# Reshaping a nanobody's interface with a DUF4279 protein

The target is a DUF4279 domain-containing protein from Pseudomonadaceae.

Target sequence: MSNSKSIRLSLRLWGEEINHELITNTLGLKPSLSYERGYVKTLSSGKTTIPKDLGIWVYEKNVESTLEHELDSLLSSLADKQLKNIESVQIAILDIYLGLSDEDSSLTDSYECRIDNASLLRLGNLGIDVRITVS

Starting nanobody, numbered sequentially along the chain: DVQLQESGGGSVQAGGSLTLSCTASGLFHKPYLMGWYRQAPGKERELIATITSLGRTTYKDSVQGRFIITRDNTGDNTKSTVTLQMNRLKPEDTAVYYCNTVDYYDIQRTWGQGTRVTVSS

Predicted structure:
């Protein structure tokens, strides 16, 4: 029986003139999504979406062990690659998506994820904000 | 709603200086980015300078060394101010200058009304 709880990590890097190739090569991570400032999508109606205000580079991963382990692994790698030295990156956010099962929600009123102090320090040193979404 | 109040525009002779200021209010958190774009008549709005909440700056090449962007990161999260010191102004710097912010929560840019800068030879 699979875990009724799921966790996905999404490292999101934004910039006015994001250099996705440099980020990919520097971090050694294949992005799940990337586009430059001004990106528009043409809809089937022929109309376009509003141009994106910033470029983005996104790396996503499902957490298959503990959140603590995955964070330690990811953040140690980013520190070694000196993410903060990539000038085209102006905003860095680590999104943590918590998927909650609603089948037994009355029996599981609390939901715990841990971020230890070493990971918090690394996030701060890298200039990465954390955003948590529960759905 | 986020509101931007710009000031400091005007007319100046070439070689002169102006300081633009912009205060963002109605915030729930300080913006990730604040900055300045400009638009000359008949041209597209172009990026001039940005500053992150951590104080990292970027400049368009043509203004590097002449313009200085600074940001007041003191105080609470409801208000934030950005300043553009423009030195050694040239006639080609004539434009409407727009303050902008990138919001903390939706990563979306908000624009000011613009302030006109005219540099005469």
């Amino acid at each position: 029986m699979s875990n009724s709880k799921s966790i996905r990590l999404s490292l999101r890097l934004w910039g006015e003139e994001i250099n996705h190739e440099l980020i990919t090569n520097t971090l050694g991570l294949k992005p799940s999504l990337s586009y430059e400032r001004g990106y528009v999508k043409t809809l089937s109606s022929g109309k376009t979406t509003i141009p994106k205000d910033l470029g983005i580079w996104v790396y996503e991963k499902n957490v298959e062990s503990t959140l603590e382990h995955e964070l330690d692994s990811l953040l140690s790698s980013l520190a070694d690659k000196q993410l903060k030295n990539i000038e085209s990156v102006q905003i860095a956010i680590l999104d943590i998506y918590l998927g909650l099962s609603d089948e037994d929600s009355s029996l599981t009123d609390s939901y715990e994820c841990r971020i230890d102090n070493a990971s918090l320090l690394r996030l701060g040193n890298l200039g990465i904000d954390v955003r948590i979404t529960v759905s | 709603d986020v509101q931007l109040q710009e000031s400091g525009g005007g007319s100046v002779q070439a070689g002169g200086s102006l300081t633009l200021s912009c205060t963002a209010s109605g915030l729930f958190h300080k913006p990730y980015l604040m900055g300045w774009y400009r638009q000359a008549p008949g041209k597209e709005r172009e990026l001039i300078a940005t500053i992150t909440s951590l104080g990292r700056t970027t400049y368009k090449d043509s203004v590097q060394g002449r313009f200085i962007i600074t940001r007041d990161n003191t105080g609470d999260n409801t208000k934030s101010t950005v300043t553009l010191q423009m030195n050694r102004l040239k006639p080609e710097d004539t434009a409407v200058y727009y303050c902008n912010t990138v919001d903390y929560y939706d990563i979306q840019r908000t624009w000011g009304q613009g302030t006109r800068v005219t540099v005469s030879s």

Every structure and binding outcome here comes from computation, with nothing measured experimentally.

## The CDR loops and the target's strands

The L54G/Y104G design's affinity is estimated to be higher than that of the starting nanobody. The binder's L54, in CDR2, rested against target G127, while Y104 in CDR3 only grazed target D129. As glycines, position 54 has no steady partner and position 104 brushes target R131.

Nearby, binder S53 takes over from Y32 in hydrogen bonding to target D129, and binder V102 settles against target I91, though binder T50 loses its bond to target Q90. Shedding bulk may let the loops seat differently, but neither replacement can be credited alone. This design becomes the current lead.

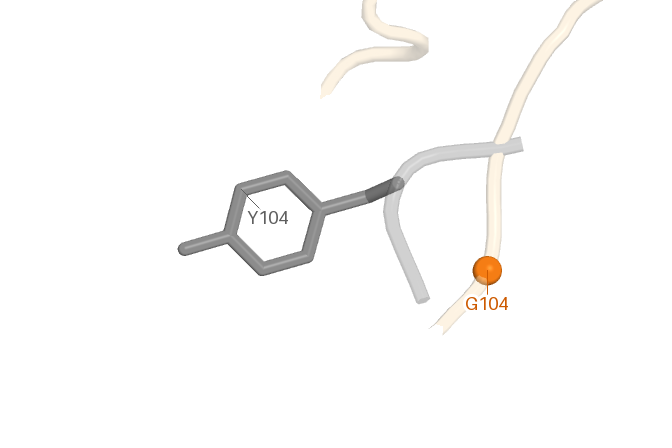
Y104G, with the old binder laid onto the new pose, the old side chain gray and the new one orange; no target residue (blue in close-ups) is near enough to draw. In every panel, a dashed line is a polar contact in that particular model; only those that persist from model to model count as bonds in the text.

With L33M/R109G, the complex is predicted to bind far less tightly than the current lead. The binder's L33, in CDR1, lay against target Q90 and I91. Its R109, in CDR3, formed salt bridges with target E16 and D53 and hydrogen bonded to the D53 backbone. The variant has no reliable pose to inspect, but glycine cannot pair with those acids, which is a likely cost.

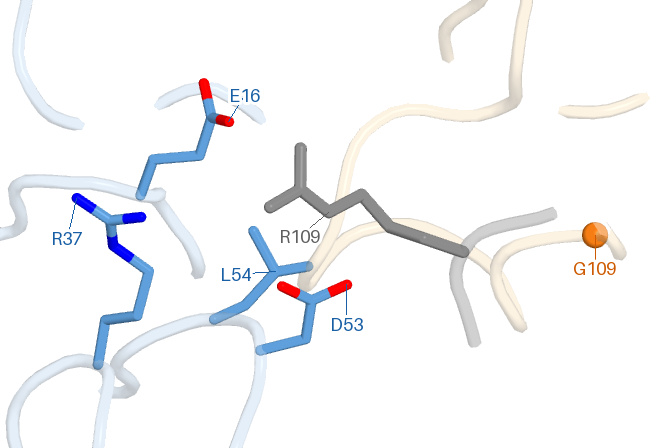
R109G laid onto the earlier design's pose, with target E16, R37, D53 and L54.

For Y32W/G104A, modelled binding deteriorates sharply against the current lead. Binder Y32, in CDR1, covered target I91, I93 and D129, and binder G104 sat at the edge of target R131. Both replacements add bulk and might crowd this strand surface, although without a dependable pose that remains a guess.

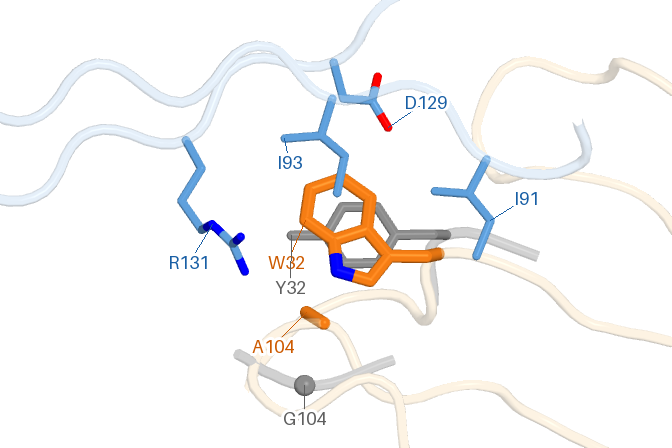
Y32W/G104A, with target I91, I93, D129 and R131.

G104D alone brings a steep decline in predicted affinity. An aspartate beside target R131 looks like a ready salt bridge, yet no convincing complex emerges. Perhaps the current lead's loop relies on glycine's backbone freedom, or cannot fit a carboxylate here. A nearby opposite charge does not guarantee a useful pairing.

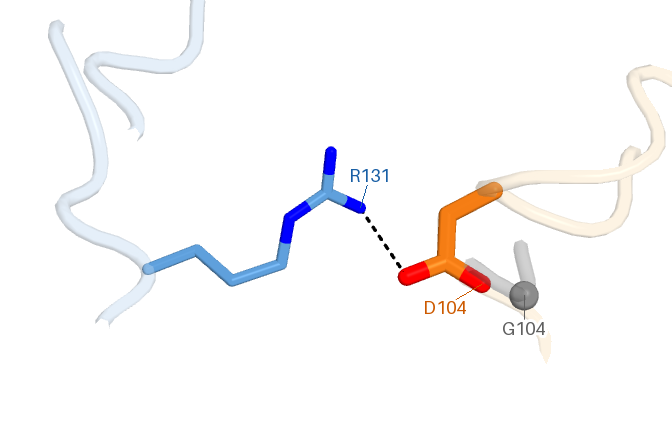
G104D, with target R131.

The S53H/R109V design's affinity is estimated to be far below the current lead's. Binder S53 offered a small hydroxyl to target D129, and R109 supplied the positive charge for target E16 and D53. Histidine is much bulkier than serine, and valine is short and uncharged. The pose is unresolved, and either change could be responsible.

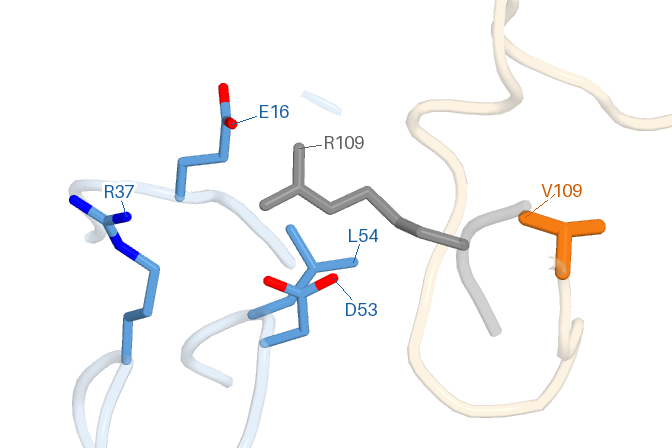
R109V laid onto the earlier design's pose, with target E16, R37, D53 and L54.

With R56K/I107R, the complex is expected to bind much less tightly than the current lead. Binder R56, in CDR2, only skimmed target K84, V89 and Q90, while I107 in CDR3 leaned on target W14. No trustworthy pose results. Lysine keeps the charge at 56, so the likelier culprit is the new arginine, in a largely hydrophobic area that also lies near target R131.

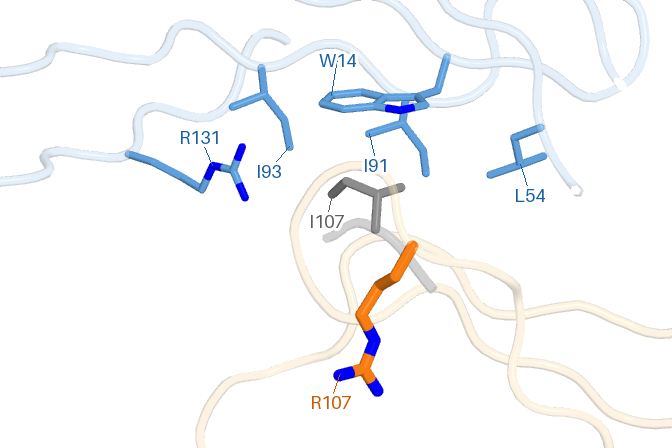
I107R laid onto the earlier design's pose, with target W14, L54, I91, I93 and R131.

## CDR1 and CDR2 around target I91 and K84

For L33Y/R56W, predicted binding falls far below the current lead's. Binder Y33 keeps leucine's contacts with target Q90 and I91 and adds a hydrogen bond to Q90. W56 spreads over target L83, K84, L126 and G127, where arginine made only glancing contact. Meanwhile, binder Y32 loses its hold on target I91. The contacts do not explain so large a drop, and they show that touching more of the target need not help.

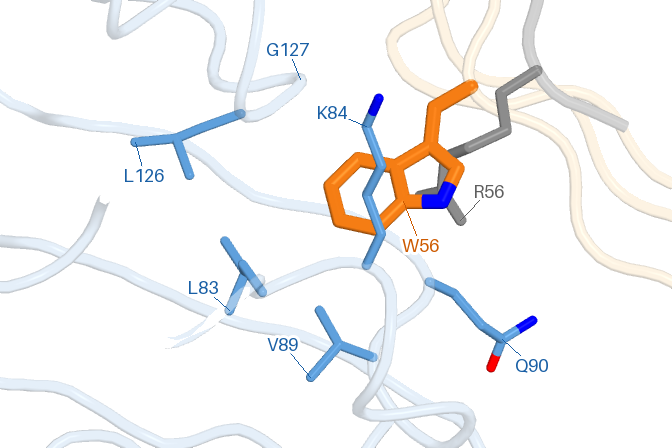
R56W, with target L83, K84, V89, Q90, L126 and G127.

Y32D/L33N produces a large decline in computed affinity and leaves no credible pose. Both binder residues had rested on target I91, and both become short and polar. The design probably loses hydrophobic cover there, and the new aspartate may also be repelled by target D129.

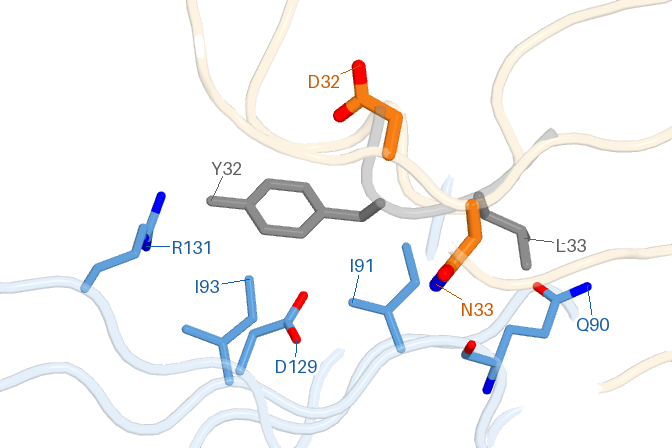
Y32D/L33N laid onto the earlier design's pose, with target Q90, I91, I93, D129 and R131.

The Y32N/L33M design's affinity is also estimated to be much lower than the current lead's. Binder N32 reaches target I91 but gives up tyrosine's contacts with I93 and D129. M33 meets target Q90 and I91 as leucine did, while binder R109 stops packing against target E16. Flexible methionine may fit less snugly, or asparagine's amide may be poorly satisfied beside I91; the pair cannot tell us which.

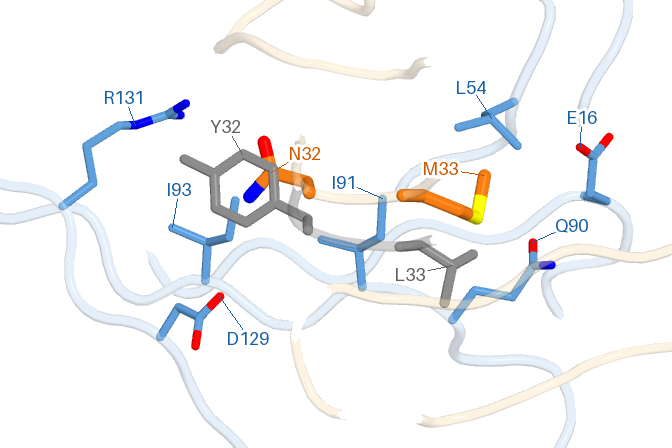
Y32N/L33M, with target E16, L54, Q90, I91, I93, D129 and R131.

## CDR3 and the patch around target W14

With V102W/Y105Q, the complex is predicted to bind far less tightly than the current lead, and its pose is uncertain. Binder V102 fitted against target I91, and Y105 lay along target R131 with a backbone hydrogen bond to it. Tryptophan may overfill valine's space. Glutamine could in principle keep the backbone bond, but has no ring to lay against the arginine.

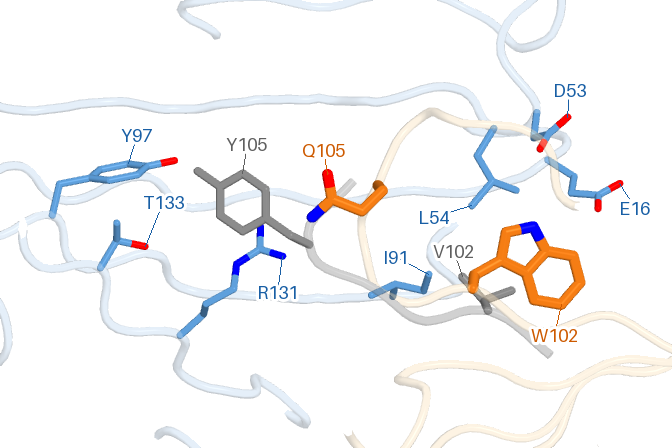
V102W/Y105Q, with target E16, D53, L54, I91, Y97, R131 and T133.

For I107W, modelled binding deteriorates greatly relative to the current lead. Isoleucine touched target W14, and tryptophan extends across target L54, I91 and I93 as well. Binder T58 also meets target Q90. However, binder V102 leaves target I91, Y105 loses its backbone bond to target R131, and R109 loses its packing on target E16. The big, rigid ring seems to win its contacts by displacing the rest of CDR3.

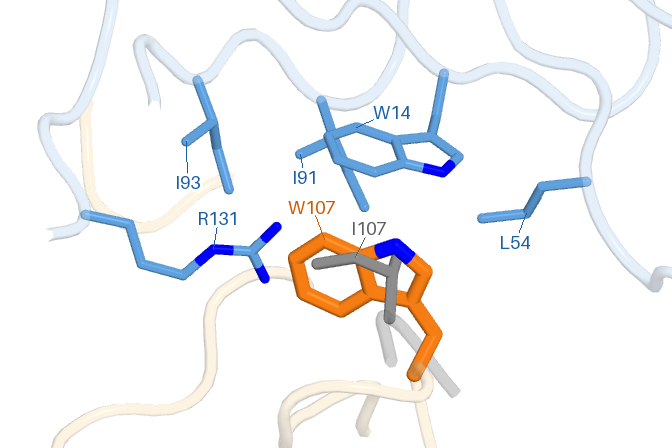
I107W, with target W14, L54, I91, I93 and R131.

## The flanks of the interface, from target K84 to D129

Y32A/R56F brings an improvement in predicted affinity over the current lead. Binder A32 gives up tyrosine's packing and only grazes target D129, while F56 replaces arginine's light touch with packing against target K84, N125 and G127. The binder's framework L47 gains contact with target Q90, and its S53 loses the bond to D129.

Phenylalanine plausibly suits this spot because it can lie against the lysine's carbon chain without bringing a positive charge. The replacements arrive together, so their shares are unknown, but a ring at 32 is evidently dispensable in this setting. Both carry forward in the new lead.

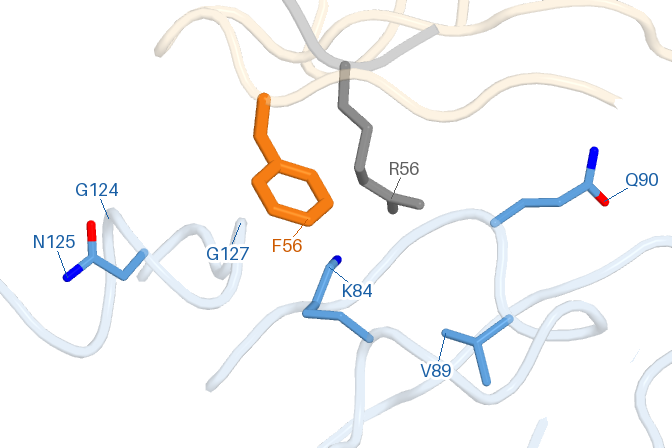
R56F, with target K84, V89, Q90, G124, N125 and G127.

The L33F/I107P design's affinity is estimated to be far lower than the current lead's, with no reliable pose. Phenylalanine may be too broad for binder L33's place on target Q90 and I91. Proline could bend CDR3 and sacrifice I107's contact with target W14.

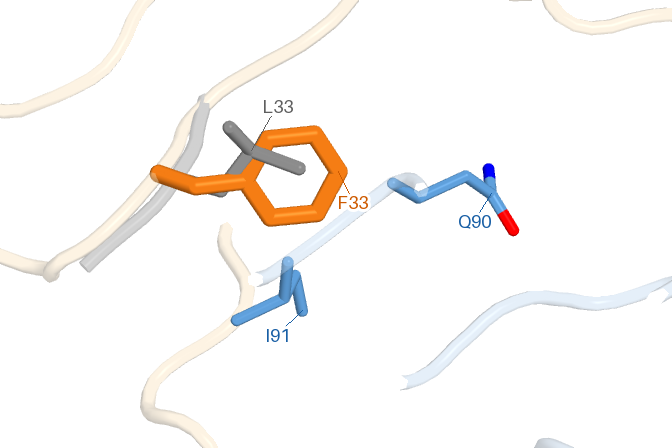
L33F laid onto the earlier design's pose, with target Q90 and I91.

With F56D/I107M, the complex is predicted to bind about as tightly as the current lead. Binder D56 trades the ring's contacts with target N125 and G127 for a salt bridge to K84. M107 keeps target W14 and reaches I91 and I93, perhaps bending where tryptophan could not. Binder A32 gains target I91, and L47 lets go of target Q90. Both replacements may be neutral, or one may offset the other, and neither is kept.

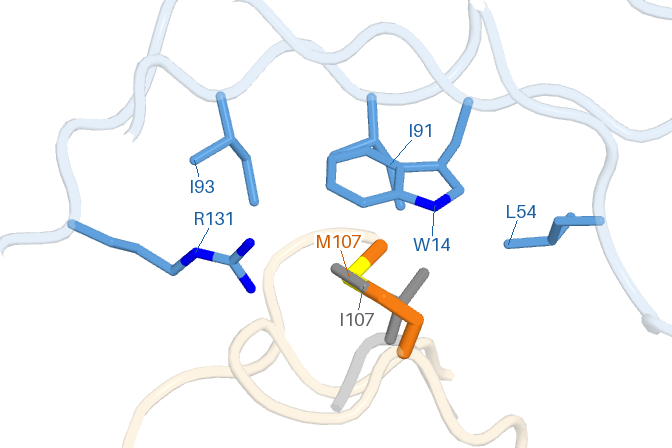
I107M, with target W14, L54, I91, I93 and R131.

For T52S, computed binding improves over the current lead. This CDR2 residue has little direct contact either way, grazing target G127 as threonine and Q90 as serine. Around it, binder T50 and S53 recover their hydrogen bonds to target Q90 and D129, and A32 packs against target I91.

Binder L47 loses its packing on target Q90 and R109 its packing on target E16, but R109 also escapes a close approach to the like-charged target R37. Removing a methyl group apparently lets the neighbors settle better. The design becomes the current lead.

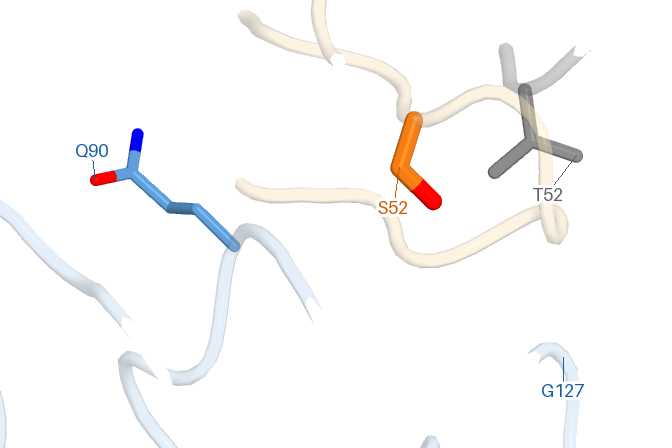
T52S, with target Q90 and G127.

F56Q/R109K causes a large decline in predicted affinity and yields no dependable pose. In the current lead, binder F56 nestles among target L83, K84, V89, A92 and G127, and R109 bridges target E16 and D53. Glutamine offers neither a ring nor a negative charge. Lysine stays positive, but may not span both acids as arginine's broad head does.

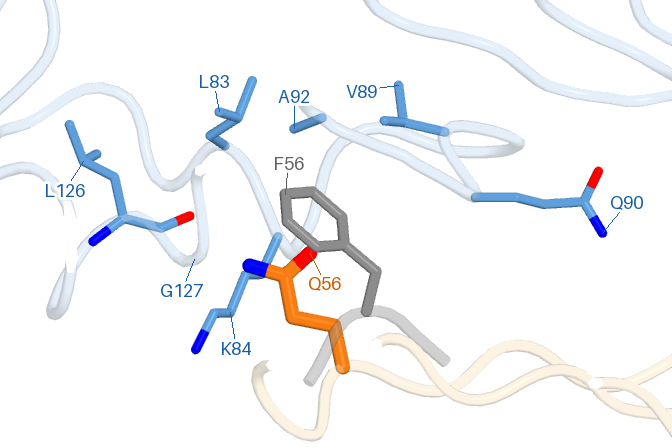
F56Q laid onto the earlier design's pose, with target L83, K84, V89, Q90, A92, L126 and G127.

## The whole interface

The best design overall carries Y32A/T52S/L54G/R56F/Y104G. It has a confidently modelled interface and is predicted to bind far better than the starting nanobody.

Final sequence: DVQLQESGGGSVQAGGSLTLSCTASGLFHKPALMGWYRQAPGKERELIATISSGGFTTYKDSVQGRFIITRDNTGDNTKSTVTLQMNRLKPEDTAVYYCNTVDGYDIQRTWGQGTRVTVSS

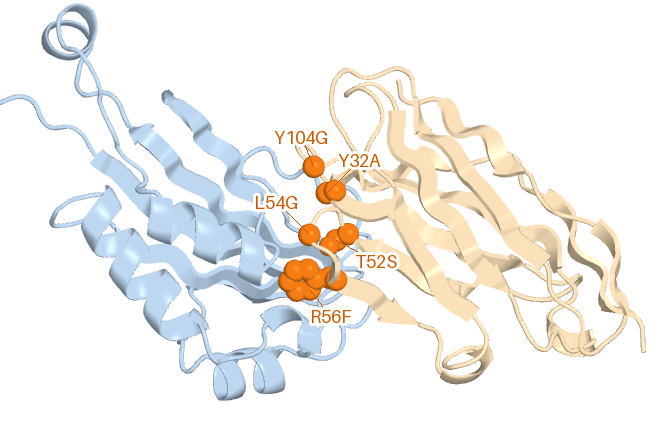
The final complex, with the target pale blue, the binder pale orange and the side chains that differ from the start as orange spheres.

The predictions favor compact hydrophobic side chains in the center: binder A32, L33 and V102 on target I91, and I107 on target W14. Methionine may also serve at 107. Beside target K84, they favor phenylalanine at binder position 56, with aspartate a possible alternative seen only alongside M107.

Around that center, they favor arginine at binder 109 for target E16 and D53, with hydroxyls at binder Y37, T50 and S53 bonding to target E16, Q90 and D129, respectively. Small residues suit binder positions 52, 54 and 104. In the final model, the G54 backbone bonds to target K84, and the backbones of G104 and Y105 bond to target R131.

The clearest things to avoid are aspartate at binder 104 and tryptophan at 107, each costly to predicted binding on its own. Paired replacements also caution against changing L33 or R109, putting tryptophan at 32, 56 or 102, or making 32 polar or 107 charged. Extra contacts appear to be worthwhile only when the neighboring residues can still sit well.